Replacements in a minibinder against a bacterial response regulatory domain

The target is a bacterial response regulatory domain-containing protein.

Target sequence: MRRKKVLLVDDSHTVLMLHQMMMVERGYETLIARDGLEALARVEVEAPDLVVLDIHMPHLDGLQTCRALRERESTRHTPIILCSTRMEPASVQAGFDSGCTDYLTKPFAGSELAALLNRYLGSERGTRGD

Starting binder: PTLYEYFKSKEEAVKEELEALIEKEGKSERYSVFVEAVEYSEEEVGVGFELIDKEKNGEVVHLAVVILTEDNAGELVKAIDEFKEVIKNVN

Computed backbone of the complex, before any changes:
Amino acid sequence: MRRKKVLLVDDSHTVLMLHQMMMVERGYETLIARDGLEALARVEVEAPDLVVLDIHMPHLDGLQTCRALRERESTRHTPIILCSTRMEPASVQAGFDSGCTDYLTKPFAGSELAALLNRYLGSERGTRGD
Amino acid sequence: PTLYEYFKSKEEAVKEELEALIEKEGKSERYSVFVEAVEYSEEEVGVGFELIDKEKNGEVVHLAVVILTEDNAGELVKAIDEFKEVIKNVN
């Protein structure tokens, strides 16, 4: 049985722990990063199957981080879910322009995040190129 | 108010209570506390407690999180009391 590995990127220890609790309960392996720079370093070593990425972070924000992930061959096609409190169409469009796979507005239920994880980490939805 | 607004409004008071204990224990030059309420869903609020070691470049040496709903709001008091024991037992 192969566990899917999810990289969680957020500058809040509380948010990271809450997401980890939910994901471990559902059989995922989790990795954490507290900013975009740490996230970029982690992907070079850990090769996560999916990234959950908060937009509002110090140093390198989530949009910049998403663009950087898309520029790397190892993560060019990795599913990336951006998380933000901004729901305006322009903000959502900026997320997709950065190369994210999906955009989740806060607040969201843990079950909503879990559904996205299942969608993109399921065999049929882990399609190449998107 | 929403569940989140309620627990968010408690954040500073809880921090002050825990910081007062740190000072009473003579530990305030080394340790501090960060308290954060986060909206986890429409019906769930996470409250995190971080004990920070200022001598270790702000390293979080203990992290506790409780998930609160309208049905278990009293668990916050238990979480605070448990974190007080962490403070008393740290070097």

Every structure and outcome here comes from computational prediction of the interface, and none is measured.

1. Problem: How does Phe34→Lys/Ser41→Asp, in the binder's first strand, compare with the starting design? Solution: The mutant outperforms it in silico, and both replacements are kept. Phe34 had no stable contact, while Lys34 grazes target Ser12. Position 41 trades packing against target Ala109 for a salt bridge with target Arg26. Binder Glu39 also gains contact with target Phe108 and Ala109, and binder Tyr40 with target Met21. The charge pair plausibly helps, but neither replacement can be credited alone.

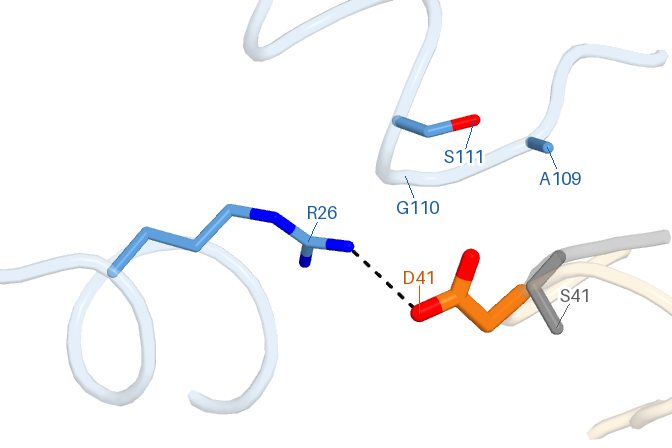
Ser41→Asp with target Arg26, Ala109, Gly110 and Ser111, the old binder laid onto the new pose (old side chain gray, new orange, target blue). Each close-up shows one of several predicted models, with close polar atoms joined by dashes; the text follows the consensus of the predictions, so the two can differ.

2. Problem: What follows from Lys34→Thr in the same strand? Solution: A large predicted loss, so Lys34 stays. Lysine only brushed target Ser12, yet with threonine the binder cannot be placed reliably on the target. So faint a contact does not explain the result.

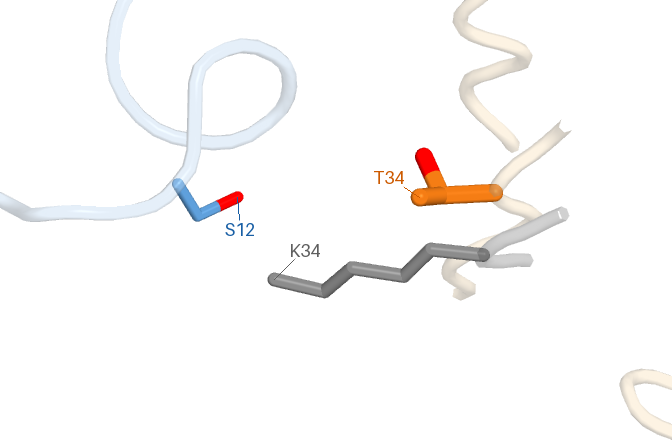
Lys34→Thr with target Ser12.

3. Problem: How does Tyr40→Lys/Gly48→Thr, spanning the first and second strands, fare? Solution: It underperforms badly in silico and is dropped. Tyr40 lay against target Leu18, Met21 and Met22 and made a backbone hydrogen bond with target Gly110, while Gly48 just reached target Thr14. The mutant has no dependable modelled arrangement. Lost aromatic packing or crowding at position 48 could be responsible, and this pair cannot separate them.

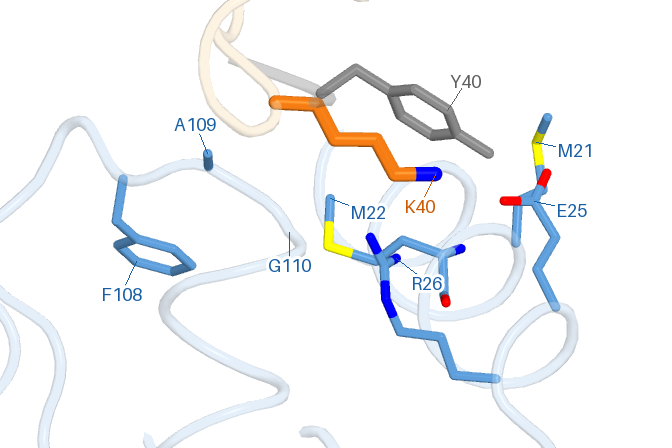
Tyr40→Lys overlaid on the earlier pose, with target Met21, Met22, Glu25 and Gly110.

4. Problem: What does Glu39→Phe do in the first strand? Solution: It brings a predicted gain and is carried forward. Glutamate rested against target Phe108 and Ala109, and phenylalanine keeps those contacts while adding target Pro107. A nonpolar side chain probably suits this hydrophobic loop better than a carboxylate does.

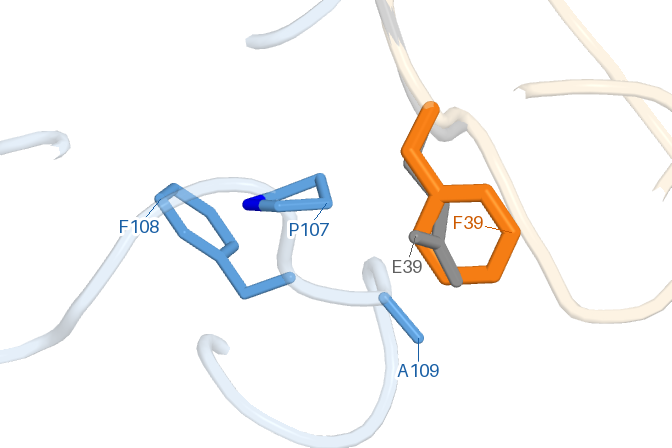
Glu39→Phe with target Pro107, Phe108 and Ala109.

5. Problem: Does Glu44→Ser, in the second strand, change the ranking? Solution: The mutant outperforms the best design so far in silico and takes its place. Neither residue makes lasting contact with the target, and binder Val65 loses its packing against target Leu18. The contacts leave this gain unexplained.

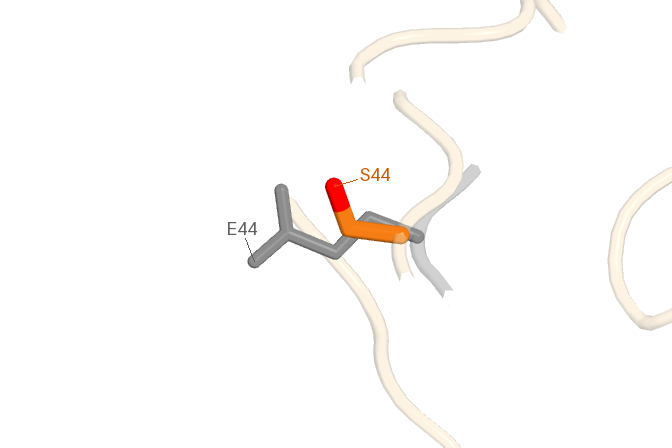
Glu44→Ser, with no target residue near enough to draw.

6. Problem: What is the effect of Val38→Phe in the first strand? Solution: The predicted loss is large, and valine is retained. Valine sat against target Leu18, and the ring reaches target Thr14 and Val15 as well. Binder Leu63 and Val65 also gain packing, but binder Glu36 loses its hydrogen bond to target Ser12 and its contact with target Thr14. The added bulk seems to displace interactions worth more than those it creates.

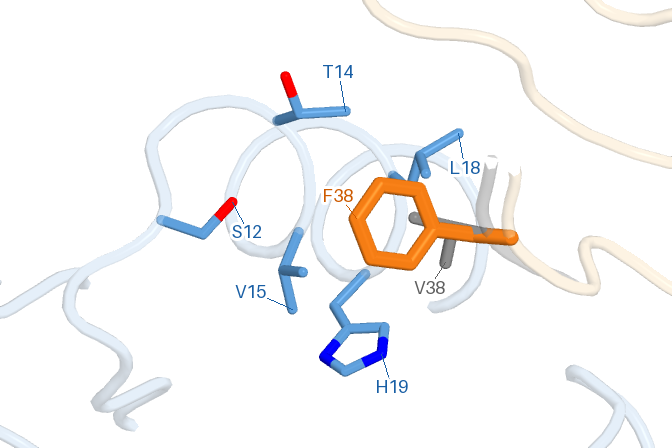
Val38→Phe with target Ser12, Thr14, Val15, Leu18 and His19.

7. Problem: How does the design respond to Leu63→Arg in the third strand? Solution: It underperforms severely in silico, so leucine remains. Leu63 covered target His13 and Met17, whereas arginine yields no trustworthy model of the complex. A long, charged side chain is probably a poor substitute for compact nonpolar packing on this helix.

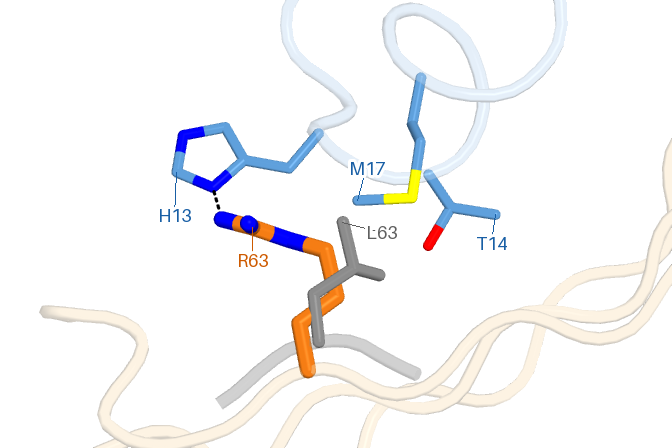
Leu63→Arg with target His13, Thr14 and Met17.

8. Problem: What comes of Glu42→Asp, in the loop after the first strand? Solution: A large predicted loss rules it out. Glutamate hydrogen-bonded to target Ser111, while the shorter aspartate only skims target Ala109. Binder Phe39 loses target Pro107, although binder Val65 regains target Leu18. The fit along the target loop may shift, so the missing hydrogen bond need not be the cause.

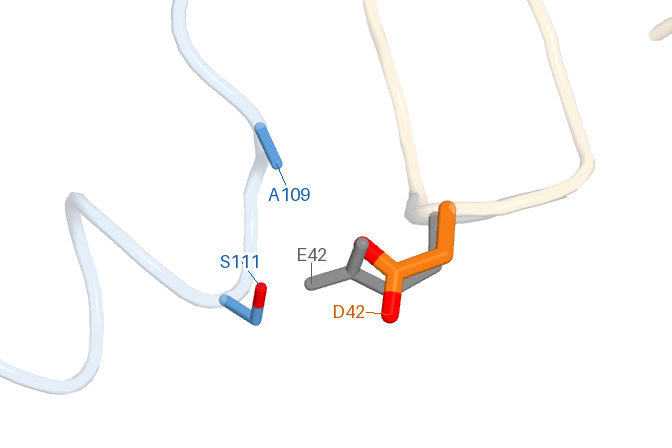
Glu42→Asp with target Ala109 and Ser111.

9. Problem: Where does Asp41→Tyr, in the first strand, rank? Solution: Far below the best design so far in silico, so Asp41 stays. In the current model, aspartate lightly touches target Ala109 and Gly110, and tyrosine packs against both. Binder Val38 and Glu50 gain contacts, but binder Tyr40 loses a hydrogen bond to target Glu25, and binder Ile67 leaves target Met21. Accommodating the ring may pull the binder off that end of the helix.

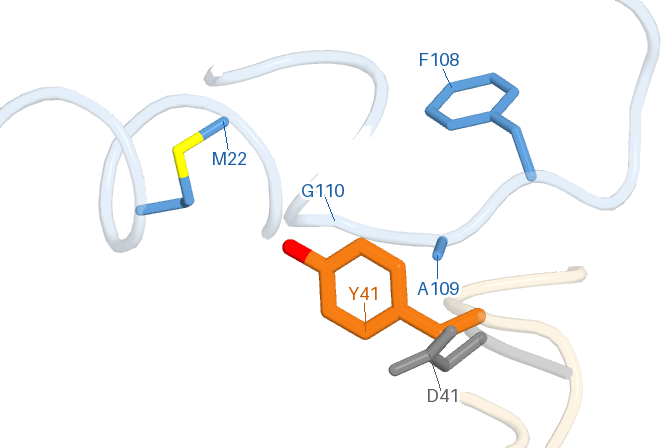
Asp41→Tyr with target Met22, Phe108, Ala109 and Gly110, the old binder laid onto the new pose.

10. Problem: What happens when Glu42→Arg reverses the charge at that loop position? Solution: The prediction is essentially unchanged, and Glu42 is kept. Arginine gives up the hydrogen bond to target Ser111 and merely grazes target Ala109, but binder Asp41 now bonds to that serine. This compensation may be why arginine is tolerated where aspartate is not.

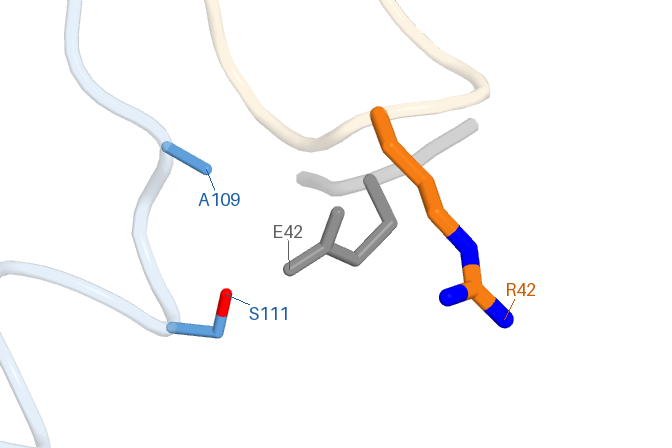
Glu42→Arg with target Ala109 and Ser111.

11. Problem: How does Val65→Phe perform in the third strand? Solution: It underperforms in silico and is set aside. Valine contacted target Met17, while phenylalanine spreads over target Thr14, Met17, Leu18 and Met21, and binder Val38 gains target Val15. The added contacts do not explain the loss, though the ring may be too large for a close fit.

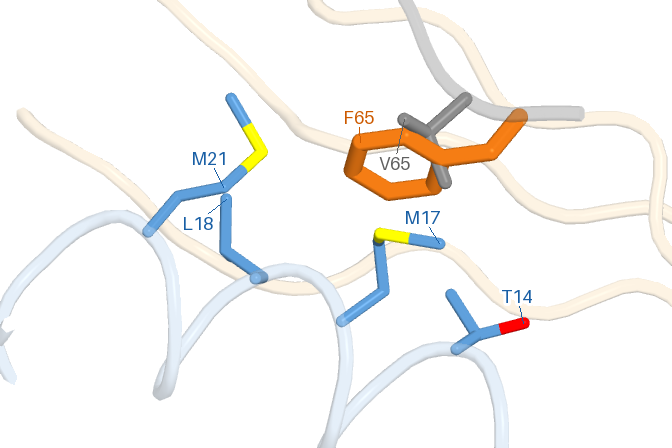
Val65→Phe with target Thr14, Met17, Leu18 and Met21.

12. Problem: What results from Phe39→Pro in the first strand? Solution: A predicted gain makes this mutant the best design so far. Proline holds on to target Pro107 and Phe108 but not Ala109, and binder Asp41 comes close to the like-charged target Glu25. Neither change is an obvious benefit. Perhaps proline fixes the backbone in a suitable shape while preserving nonpolar contact.

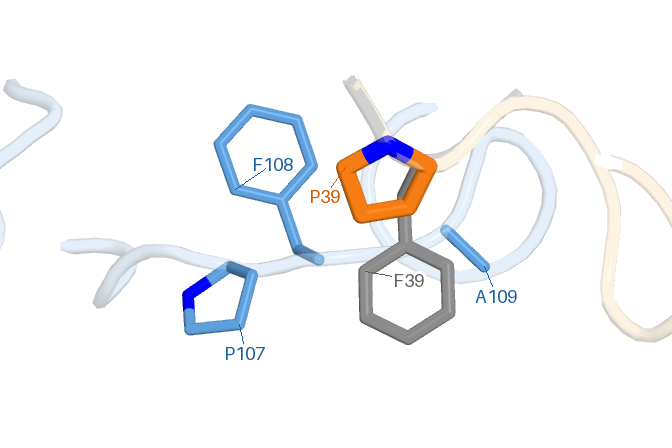
Phe39→Pro with target Pro107, Phe108 and Ala109.

13. Problem: Does Val60→Asn, in the third strand, make a difference? Solution: It gives a predicted loss and is not adopted. Both residues lie against target His13, and asparagine adds a hydrogen bond to it. Binder Glu50 also gains a bond to that histidine but loses one to the backbone of target Thr14, while binder Glu59 forms a salt bridge with target Arg34. The new polar contacts may not repay the lost bond and the cost of shedding water.

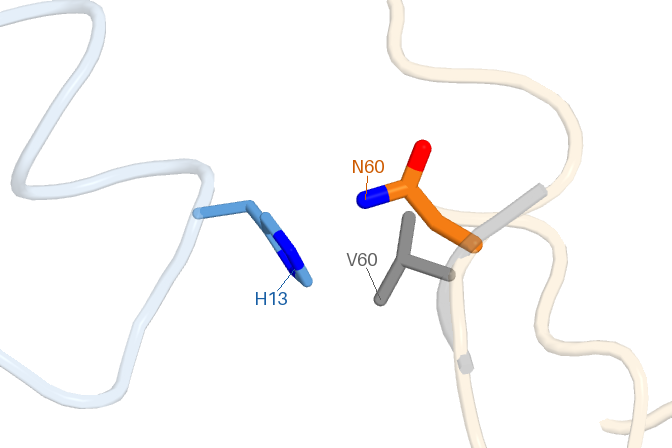
Val60→Asn with target His13.

14. Problem: How does Gly46→Glu fare in the second strand? Solution: The mutant underperforms by a wide margin in silico and is discarded. Glycine was only just in touch with target Leu18, and with glutamate no reliable placement emerges. There is probably little room for a side chain here, especially a charged one facing a hydrophobic surface.

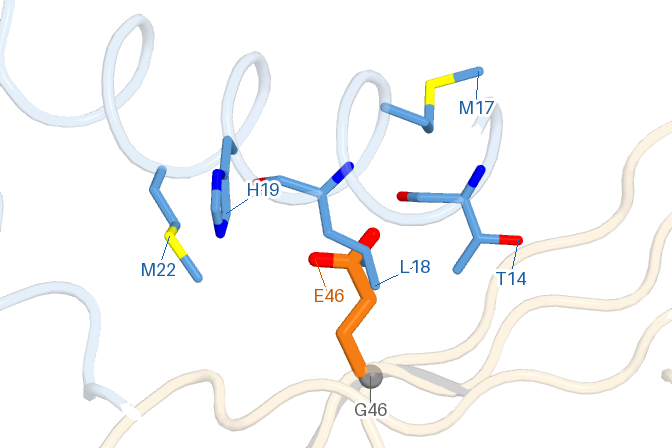
Gly46→Glu overlaid on the earlier pose, with target Thr14, Met17, Leu18, His19 and Met22.

15. Problem: What does Phe49→Ser do in the same strand? Solution: It comes out about level in silico, and Phe49 remains. Either residue makes only glancing contact with target Thr14, suggesting that this side chain contributes little to the interface.

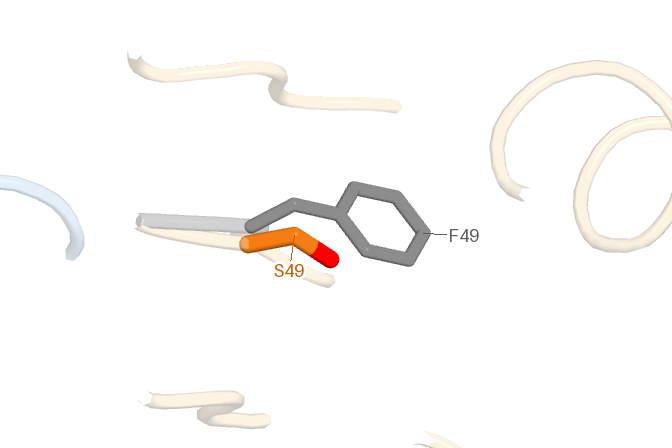
Phe49→Ser, with no target residue near enough to draw.

16. Problem: What is the outcome of Gly46→Met, also in the second strand? Solution: The predicted loss is large, so glycine stays. Where glycine brushed target Leu18, methionine presses against target Thr14, Leu18 and Met21. Binder Tyr40 loses its contact with target Met21 and its hydrogen bond to target Glu25, and binder Asp41 is no longer near that glutamate. Since both charged and nonpolar replacements fare poorly, size is the likely problem.

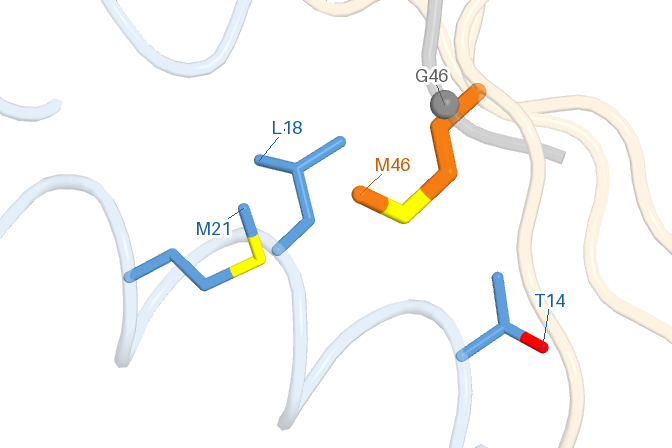
Gly46→Met with target Thr14, Leu18 and Met21.

17. Problem: How does Tyr40→Lys/Asp41→Glu, in the first strand, compare? Solution: It roughly ties with the best design so far in silico and is not carried forward. Lysine loses target Leu18 but keeps the packing against target Met21 and Met22 and the backbone bond to target Gly110. A salt bridge to target Glu25 replaces tyrosine's hydrogen bonds to that residue and the Met22 backbone. Glu41, like aspartate, pairs with target Arg26. This tolerance casts suspicion on Gly48→Thr in mutant 3, though the backgrounds differ.

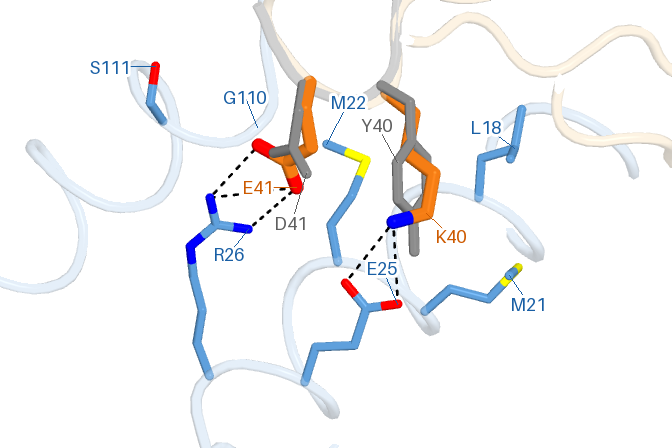
Tyr40→Lys/Asp41→Glu with target Leu18, Met21, Met22, Glu25, Arg26 and Gly110.

The best design overall is mutant 12, which carries Phe34→Lys/Glu39→Pro/Ser41→Asp/Glu44→Ser. It far outperforms the start in silico, and its interface is predicted with confidence.

Final binder: PTLYEYFKSKEEAVKEELEALIEKEGKSERYSVKVEAVPYDEESVGVGFELIDKEKNGEVVHLAVVILTEDNAGELVKAIDEFKEVIKNVN

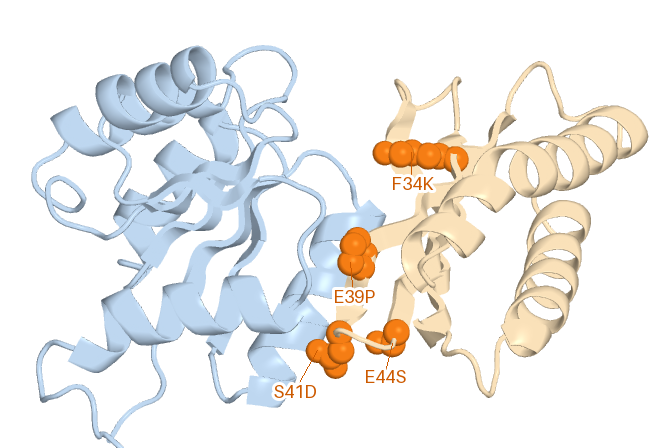
The whole final complex, with the target pale blue, the binder pale orange and side chains that differ from the start as orange spheres.

The predictions favor a binder sheet that lays modest nonpolar side chains along the target helix: Val38, Val60, Leu63, Val65 and Ile67 together cover target His13, Met17, Leu18 and Met21. Binder position 39 does best with a nonpolar residue, especially proline, against target Pro107 and Phe108. Binder Tyr40 links target Met21, Met22 and Glu25 to the backbone of target Gly110, and lysine can serve there alongside Glu41.

Around this core, the favored design uses acidic side chains: binder Glu36 bonds to target Ser12, Glu50 to target His13 and Thr14, Asp41 to target Arg26, and Glu42 to target Ser111. It also keeps binder Lys34 and Ser44, for reasons the contacts do not reveal.

In the binder, the predictions disfavor aromatic rings at 38, 41 and 65, long side chains in place of Gly46, arginine at 63, asparagine at 60, aspartate at 42, and threonine at 34 and possibly 48. Against this target, preserving a close modelled fit tends to count for more than adding contacts.